A histidine sits just after a proline on a short loop of our target, the N-terminal domain-containing protein of an ATP synthase F1 delta/epsilon subunit from unclassified Candidatus Omnitrophota. Its ring can both rest against other side chains and form hydrogen bonds. Next to it, strands present a mix of hydrophobic and acidic residues.

The target sequence: MAPSYKLRVITPHGEAYSGDVTHTLLPAEDGLVGVLAHHAPYVTSSQGGPLRIRETDGSEKVFRVGIGFFEVAHNEATFLTQSFTSTLSH

The starting binder, an antibody Fv: VH: DVKLVESGGGLVKLGGSLKLSCAASGFIFSKNWMSWVRQTPEKRLELVAVILATGTPIYYPDTVKGRFTISRDNAQNTLYLQMSSLKSEDTALYYCARIDLKYGLLLAYWGQGTTLTVSS VL: DVVMTQTPLSLPVSLGDQASISCRSSQSLDYDGDDSSLHWYLQKPGQSPKLLIYKTSNRESGVPDRFSGSGSGTDFTLKISRVEAEDLGVYFCSQSWLVQITFGGGTKLEIK

Predicted complex (target, then binder):
């Protein structure tokens, strides 16, 4: 079983996502950045784009995020962003 | 029991420097985003800095950018505000505040403040 | 920057009166679905500001139900149905949008 970490996505309206994930691919300033469990402390700004996550059950989800900031430390990650929407149709 | 105690305020000449401190207890300091908010003599409130849990500053308003530096020591549970090139408009009561991310950037917990007075 | 404008600046009342405070933002605070990130604080004399209402209408723990918040878009209101002496002080609205938090200029609730 792949190691996991807690991911929260926060918008002005509050916590839009909270879950245990094994991987997050996020739109950092200089391109897409992948984050695995037990990652060293890392901070980046984001101009927005696709956010891809893999949950502990192996499922993958893709969202669109707005401008914001991402921080991971102590096996917990927070993405503060202007918006957070599913890319899946209704 | 969140507790935030600011210190280090005082009287400073125009162009001077001062460093404020905020001692934090009652929560896991190293996991929380922190901020400084000031209240002018006219009672107006202004956010002056935001810092991530890891110690990366992410916000300063243009009025203080380049002159103020927010920092933290997670081993000592202490937040700092280094101020330089002080102007008369920096005279204010400075609050340390913990950011509650549950509803975006919400300032739910404030200290009692420490006063900076800038004189000519 | 989002500018927050409060009216009135001073609100003299008698105890038991209803009070109403207006907060207007320079741009819409309708951010993608839920209640606007518009908050209300009360600063009693000699104290720091304390959170009263968050996300337009939600009372913080321990806040009496005589306080109610409402609004959307650019226009928000705080109402106190029956003013008590402990309600006196300065009320601030604020908005939070990403990393920027801005505050209204304050409304002093005082006995006439």
């Amino acid at each position: 079983m792949a190691p996991s970490y807690k991911l929260r996505v926060i918008t002005p309206h509050g916590e839009a996502y909270s879950g245990d994930v094994t991987h997050t691919l996020l739109p950092a300033e200089d391109g897409l950045v992948g984050v695995l469990a037990h990652h060293a402390p890392y901070v980046t700004s984001s101009q927005g784009g696709p956010l891809r996550i893999r949950e502990t059950d192996g499922s993958e989800k893709v969202f669109r995020v707005g401008i914001g900031f991402f921080e991971v430390a102590h096996n917990e990650a927070t993405f503060l962003t202007q918006s957070f929407t599913s890319t899946l149709s209704h | 029991d969140v507790k935030l105690v600011e210190s280090g305020g005082g009287l400073v000449k125009l162009g001077g420097s001062l460093k404020l401190s905020c001692a934090a207890s009652g929560f896991i300091f190293s996991k929380n985003w922190m901020s400084w908010v000031r209240q002018t003599p006219e009672k107006r409130l202004e956010l002056v800095a935001v810092i991530l849990a890891t110690g990366t500053p992410i916000y300063y308003p243009d009025t203080v950018k380049g002159r103020f530096t927010i920092s933290r020591d997670n081993a000592q549970n202490t937040l700092y505000l280094q101020m330089s090139s002080l102007k008369s408009e920096d005279t204010a009561l400075y609050y340390c505040a913990r950011i509650d991310l549950k509803y975006g950037l919400l300032l739910a917990y404030w200290g009692q403040g420490t006063t900076l007075t800038v004189s000519s | 920057d989002v500018v927050m404008t409060q009216t009135p600046l001073s609100l003299p009342v008698s105890l038991g009166d209803q009070a109403s405070i207006s907060c207007r933002s320079s741009q819409s605070l309708d951010y993608d679905g839920d209640d606007s990130s518009l908050h209300w604080y009360l600063q009693k004399p000699g104290q720091s500001p304390k959170l009263l209402i968050y996300k337009t209408s939600n009372r913080e723990s321990g806040v009496p139900d005589r306080f109610s918040g409402s609004g959307s878009g650019t226009d928000f209101t705080l109402k106190i149905s029956r003013v008590e002496a402990e309600d006196l002080g300065v009320y601030f609205c604020s908005q939070s949008w990403l990393v920027q938090i801005t505050f209204g200029g304050g409304t002093k609730l005082e006995i006439k």

Every structure here is computed, and each effect on binding is a judgment from a predicted interface, never a measurement. Numbering runs sequentially along each chain and follows no antibody scheme. Binder residues carry VH or VL; unlabelled residues are the target's.

## Trial 1: VL S37R

VL Ser37, in CDR-L1, hydrogen-bonds to the backbone of Pro12. Following S37R, the antibody is predicted to bind more weakly. The model finds no reliable placement for it, possibly because arginine is too long for a spot so close to the loop.

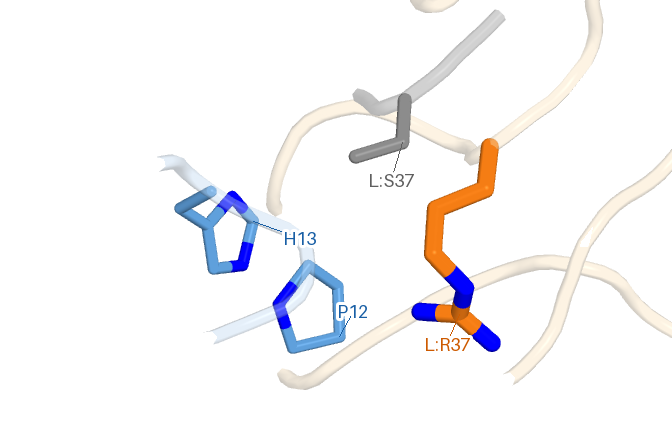
VL S37R beside Pro12 and His13, with the old side chain gray, the new one orange and target residues blue. The close-ups each come from a single predicted structure, whose polar contacts are dashed; some don't hold up in repeat predictions, and the text doesn't count them.

## Trial 2: VH K31I and Y103F, VL S96A and V99L

VH Lys31 forms a salt bridge with Glu76, and VL Val99 rests on Phe69. VH Tyr103 and VL Ser96 only graze the Pro12 loop. The predicted consequence of replacing all four is a loss of binding. No dependable pose emerges. Isoleucine cannot keep the salt bridge, but any of the replacements could be responsible.

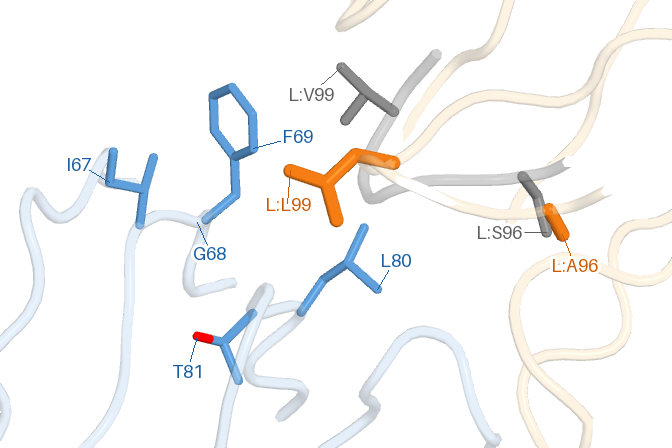
VL V99L and S96A, with Ile67, Gly68, Phe69, Leu80 and Thr81.

## Trial 3: VL D32Y

VL Asp32 just brushes His13. Placed in the best design so far, D32Y leaves predicted binding about where it was, and is not kept. The tyrosine finds no lasting partner, suggesting that this position lies at the edge of the interface.

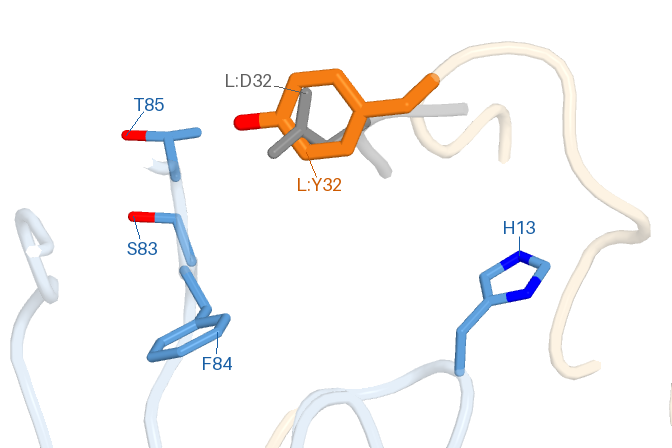
VL D32Y near His13, Ser83, Phe84 and Thr85.

## Trial 4: VH I58Y, VL Y31M, S37F and K55T

VH Ile58 leans on Phe69. VL Tyr31 lies against His13 and, like VL Ser37 and VL Lys55, hydrogen-bonds with that loop. Together these replacements hurt predicted binding badly. The complex has no trustworthy pose, perhaps because so many of the loop's partners change at once.

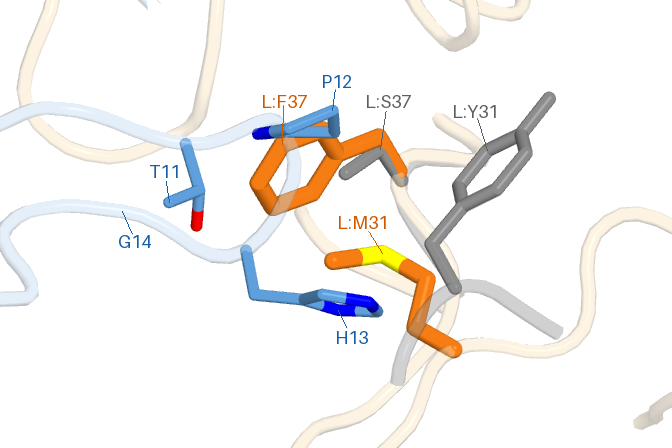
VL Y31M and S37F laid onto the earlier design's pose, with Thr11, Pro12, His13 and Gly14.

## Trial 5: VH K31R and G104Q, VL Y31F and G33V

VH Lys31 pairs with Glu76, VH Gly104 skims the Pro12 loop, VL Tyr31 holds His13, and VL Gly33 has no steady contact. This set likely makes a looser binder.

VH Arg31 keeps the salt bridge, and VH Gln104 reaches Thr11, Pro12, Leu80 and the Thr81 backbone. However, VL Phe31 hardly meets His13, VH Leu105 leaves Leu80, and backbone hydrogen bonds to Glu15 and His13 disappear. The losses seem to outweigh the additions.

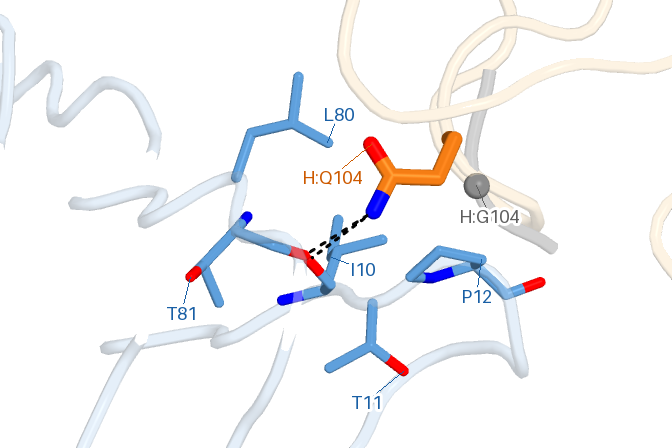
VH G104Q among Ile10, Thr11, Pro12, Leu80 and Thr81.

## Trial 6: VL D32E and D34L

VL Asp32 is at the fringe of His13, while VL Asp34 sits against it. Following these replacements, the antibody is predicted to bind more strongly, and it becomes the best design so far.

VL Leu34 keeps the His13 contact, while VL Glu32 makes no steady one. Elsewhere, VH Trp33 gains Thr78 and VL Leu98 loses Gly68. A hydrophobic side chain may cover the histidine ring better than a carboxylate that prefers water, though neither replacement is tested alone.

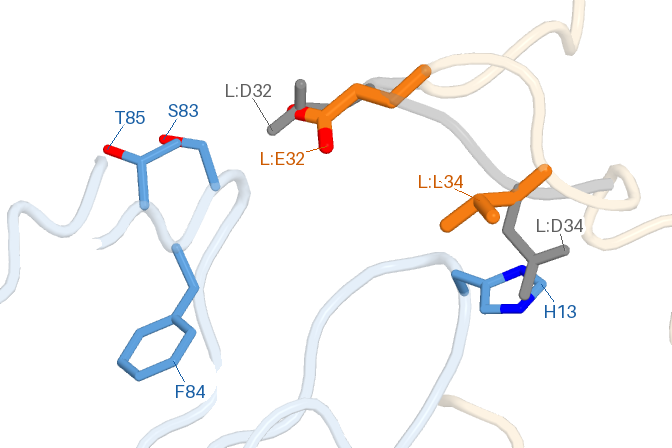
VL D34L and D32E, with His13, Ser83, Phe84 and Thr85.

## Trial 7: VH Y103V and L105K, VL Y31H and S96W

VH Leu105 touches Leu80, and VL Tyr31 now spans Thr11, Pro12 and His13. VH Tyr103 and VL Ser96 are marginal to that loop. The computed result is a loss of binding.

VL Trp96 reaches Thr11, Pro12 and Leu80, but its neighbor VL Trp97 loses Pro12. VL His31 meets His13 and Ser83 while giving up Thr11 and Pro12, and VH Lys105 finds no stable contact. A charged side chain is plausibly a poor partner for Leu80, though the blame cannot be assigned.

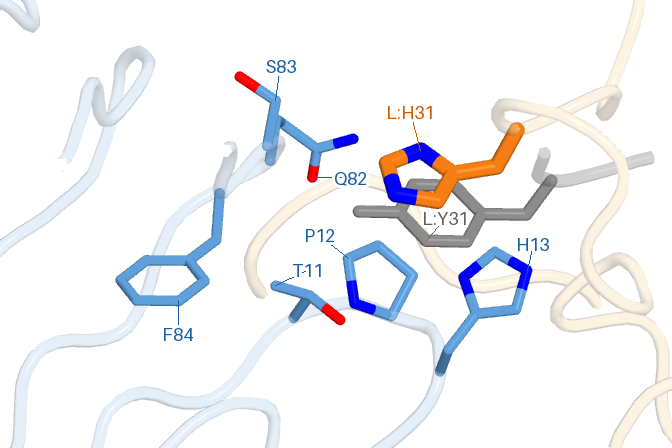
VL Y31H beside Thr11, Pro12, His13, Gln82, Ser83 and Phe84.

## Trial 8: VL Y31L

Here VL Tyr31, lying across Thr11, Pro12 and His13, is replaced alone. Y31L shifts predicted binding unfavorably. Leucine retains only His13, so the tyrosine's reach and flat shape probably help it fit along the loop.

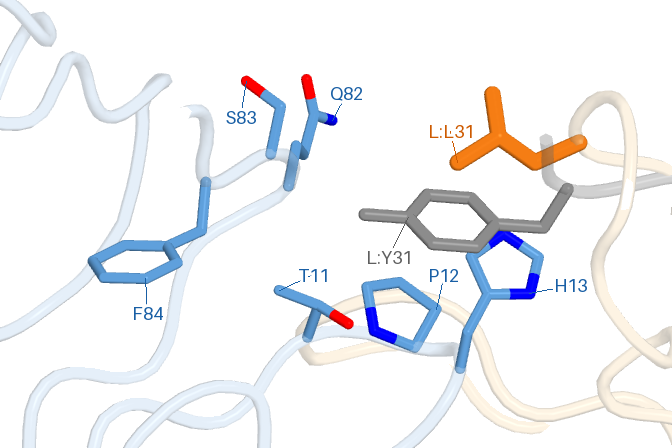
VL Y31L with Thr11, Pro12, His13, Gln82, Ser83 and Phe84.

## Trial 9: VH T56V and L105Y, VL D35E and S37P

VH Thr56 contacts Val43, and VH Leu105 contacts Leu80. VL Asp35 and VL Ser37 hydrogen-bond with His13 and Pro12, respectively. The combination helps predicted binding, and all four replacements carry forward.

VH Val56 and VH Tyr105 keep their predecessors' partners, and VL Pro37 nestles against Pro12. VL Glu35 only grazes His13, and VH Lys102 loses its backbone bond with Glu15. Snug nonpolar contacts may more than repay the lost hydrogen bonds, but the credit belongs to the group.

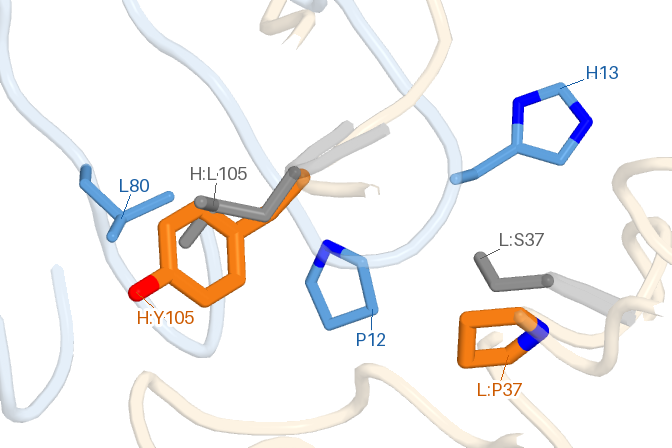
VL S37P and VH L105Y, with Pro12, His13 and Leu80.

## Trial 10: VL Y31W and L34D

VL Tyr31 covers Thr11, Pro12, His13 and now Ser83, while VL Leu34 adjoins His13. This pair likely makes a much looser binder.

VL Trp31 keeps those contacts and adds Gln82, and VL Asp34 still touches His13, but VL Trp97 loses Pro12. The contacts hardly explain so large a drop. The bigger ring may crowd its neighbors, or the returning charge may be costly.

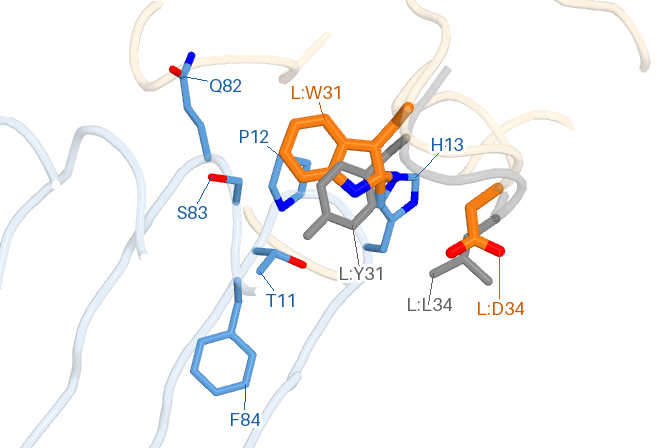
VL Y31W and L34D around Thr11, Pro12, His13, Gln82, Ser83 and Phe84.

## Trial 11: VH W33Y

VH Trp33, in CDR-H1, hydrogen-bonds to Glu71 and lies against Thr78 and Leu80. Following W33Y, the antibody is predicted to bind far more strongly, making this the best design so far.

Tyrosine keeps the Glu71 bond and the Leu80 contact but gives up Thr78, and VL Val99 eases off Phe69. Meanwhile VH Leu101 reaches Leu80, and VH Tyr105 settles against Ile10 and hydrogen-bonds to its backbone. The smaller ring may leave room for CDR-H3 to seat more closely.

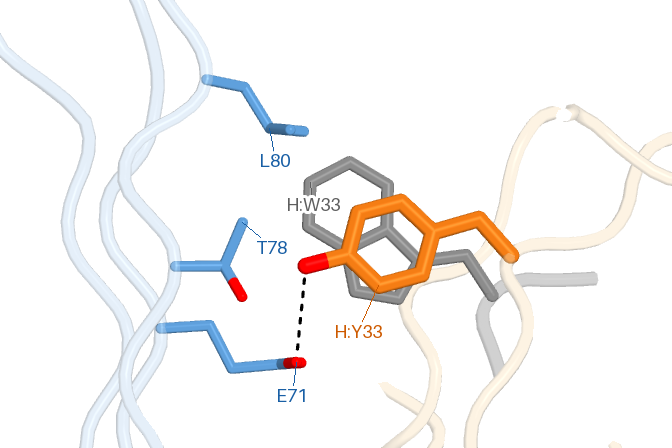
VH W33Y with Glu71, Thr78 and Leu80.

## Trial 12: VH Y103F

VH Tyr103 lightly touches Pro12, His13 and Gly14. Removing its hydroxyl makes no real difference to computed binding, so the tyrosine stays. Phenylalanine makes the same glancing contacts, suggesting that the hydroxyl contributes little.

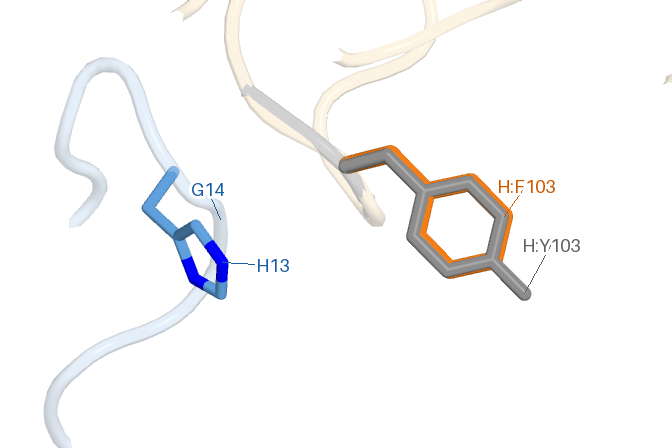
VH Y103F near His13 and Gly14.

## Trial 13: VH Y105L

VH Tyr105 now contacts Ile10, Thr11, Pro12 and Leu80, and hydrogen-bonds to the backbones of Ile10 and Thr81. Restoring leucine in the best design so far shifts predicted binding unfavorably.

Leucine touches only Leu80, which VH Tyr33 and VH Leu101 both lose. Hydrogen bonds gained at Glu15 and His13 do not compensate. Tyrosine probably suits this spot because its ring covers nonpolar surface while its hydroxyl reaches exposed backbone.

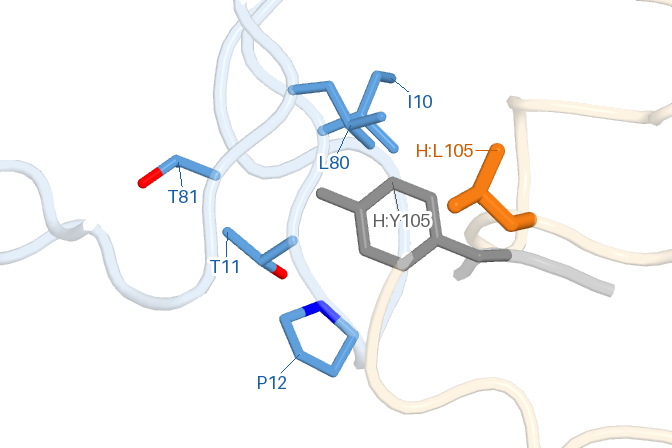
VH Y105L among Ile10, Thr11, Pro12, Leu80 and Thr81.

## Trial 14: VH L52F and L101I, VL P37V and V99L

VH Leu52 rests on Val43 and Glu71, VH Leu101 on Ile10 and Leu80, and VL Pro37 on Pro12. VL Val99 skims Phe69 and Leu80. These hydrophobic swaps hurt predicted binding.

Most contacts survive, VH Phe52 adds Phe69, and VL Leu99 presses on Leu80. VH Thr54, however, loses its backbone hydrogen bond to Glu71. Altered shapes may nudge CDR-H2 out of place, though no single cause is isolated.

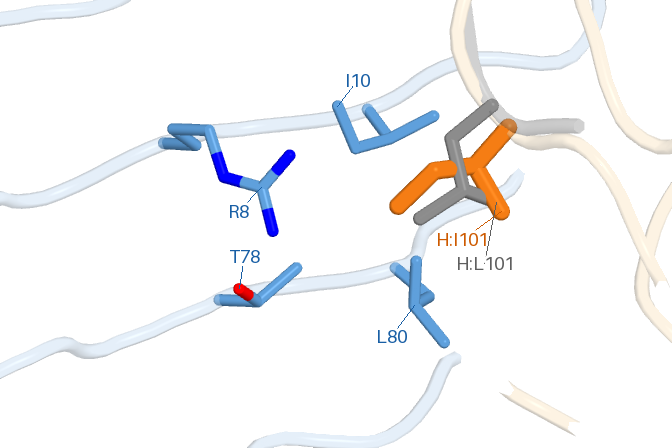
VH L101I with Arg8, Ile10, Thr78 and Leu80.

## Trial 15: VH L101V, VL L98E

VH Leu101 bridges Ile10 and Leu80. VL Leu98, in CDR-L3, fits against Gly68, Phe69, Thr81 and Gln82. Replacing both likely makes a far looser binder.

VH Val101 reaches only Ile10, and VL Glu98 scarcely touches Gln82. VH Tyr105 loses its Ile10 bond, although new hydrogen bonds form with Gln82. Shortening one leucine and putting a charge in place of the other probably leaves nonpolar surface poorly covered.

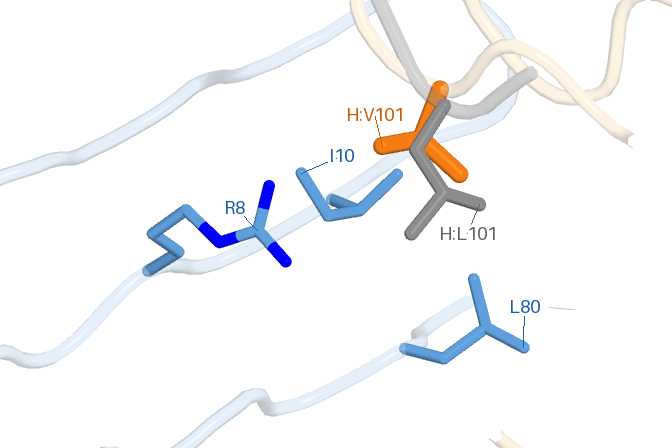
VH L101V beside Arg8, Ile10 and Leu80.

## Trial 16: VL S96D and L98I

VL Ser96 sits at the edge of Pro12, and VL Leu98 stretches from Gly68 and Phe69 to Thr81 and Gln82. Following these replacements, the antibody is predicted to bind much more weakly.

VL Ile98 loses Gly68 and Phe69, VL Asp96 still only grazes Pro12, and VL Tyr31 slips off Thr11 and Pro12. Isoleucine's earlier branch may fit poorly, or the aspartate may disturb the packing around the proline.

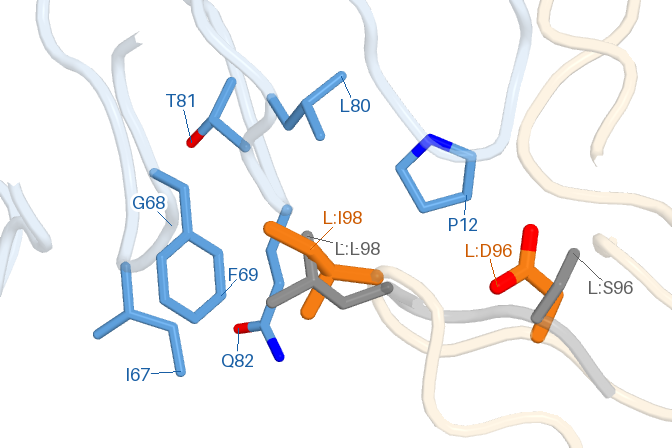
VL L98I and S96D, with Pro12, Ile67, Gly68, Phe69, Leu80, Thr81 and Gln82.

## The resulting design

The overall best comes from trial 11. It carries VH W33Y, T56V and L105Y with VL D32E, D34L, D35E and S37P. Its interface is modelled with confidence, and its predicted binding is far better than at the start.

The final sequence: VH: DVKLVESGGGLVKLGGSLKLSCAASGFIFSKNYMSWVRQTPEKRLELVAVILATGVPIYYPDTVKGRFTISRDNAQNTLYLQMSSLKSEDTALYYCARIDLKYGYLLAYWGQGTTLTVSS VL: DVVMTQTPLSLPVSLGDQASISCRSSQSLDYEGLESPLHWYLQKPGQSPKLLIYKTSNRESGVPDRFSGSGSGTDFTLKISRVEAEDLGVYFCSQSWLVQITFGGGTKLEIK

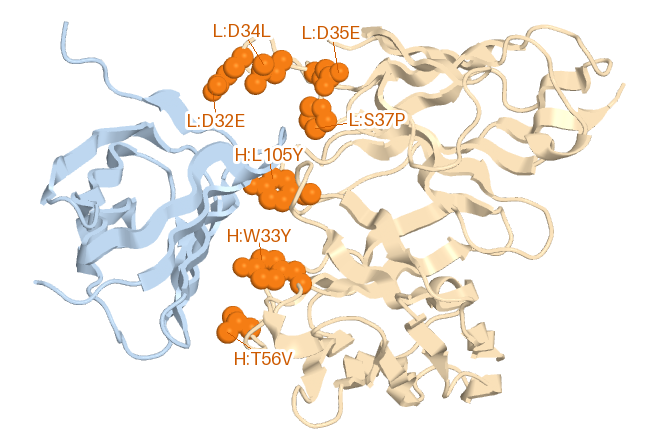
The whole final complex, with the target pale blue, the binder pale orange and side chains that differ from the start as orange spheres.

## What this target wants

Around Ile10 and Leu80, the predictions favor tyrosines at VH 33 and VH 105, each combining nonpolar contact with hydrogen bonding: the first to Glu71, the second to the target's backbone. Single replacements support both. VH Leu101 completes this patch.

At Pro12 and His13, they favor tyrosine at VL 31 and, on evidence from combined replacements, leucine at VL 34 and a compact proline at VL 37. VL Trp97 and VL Lys55 also hold this loop. Further along, the best model has VL Leu98 against Gly68 and Phe69, hydrophobic CDR-H2 residues on Val43 and Phe69, VH Thr54 bonded to Glu71, and VH Lys31 paired with Glu76.

The predictions discourage bulk at VL 37, leucine at VL 31 or VH 105 and, less directly, new charges or changed branching where leucines already fit. VL D32Y and VH Y103F, at the margins, make little difference. Throughout, the modelled interface favors side chains that fit without displacing their neighbors over ones that simply touch more of the target.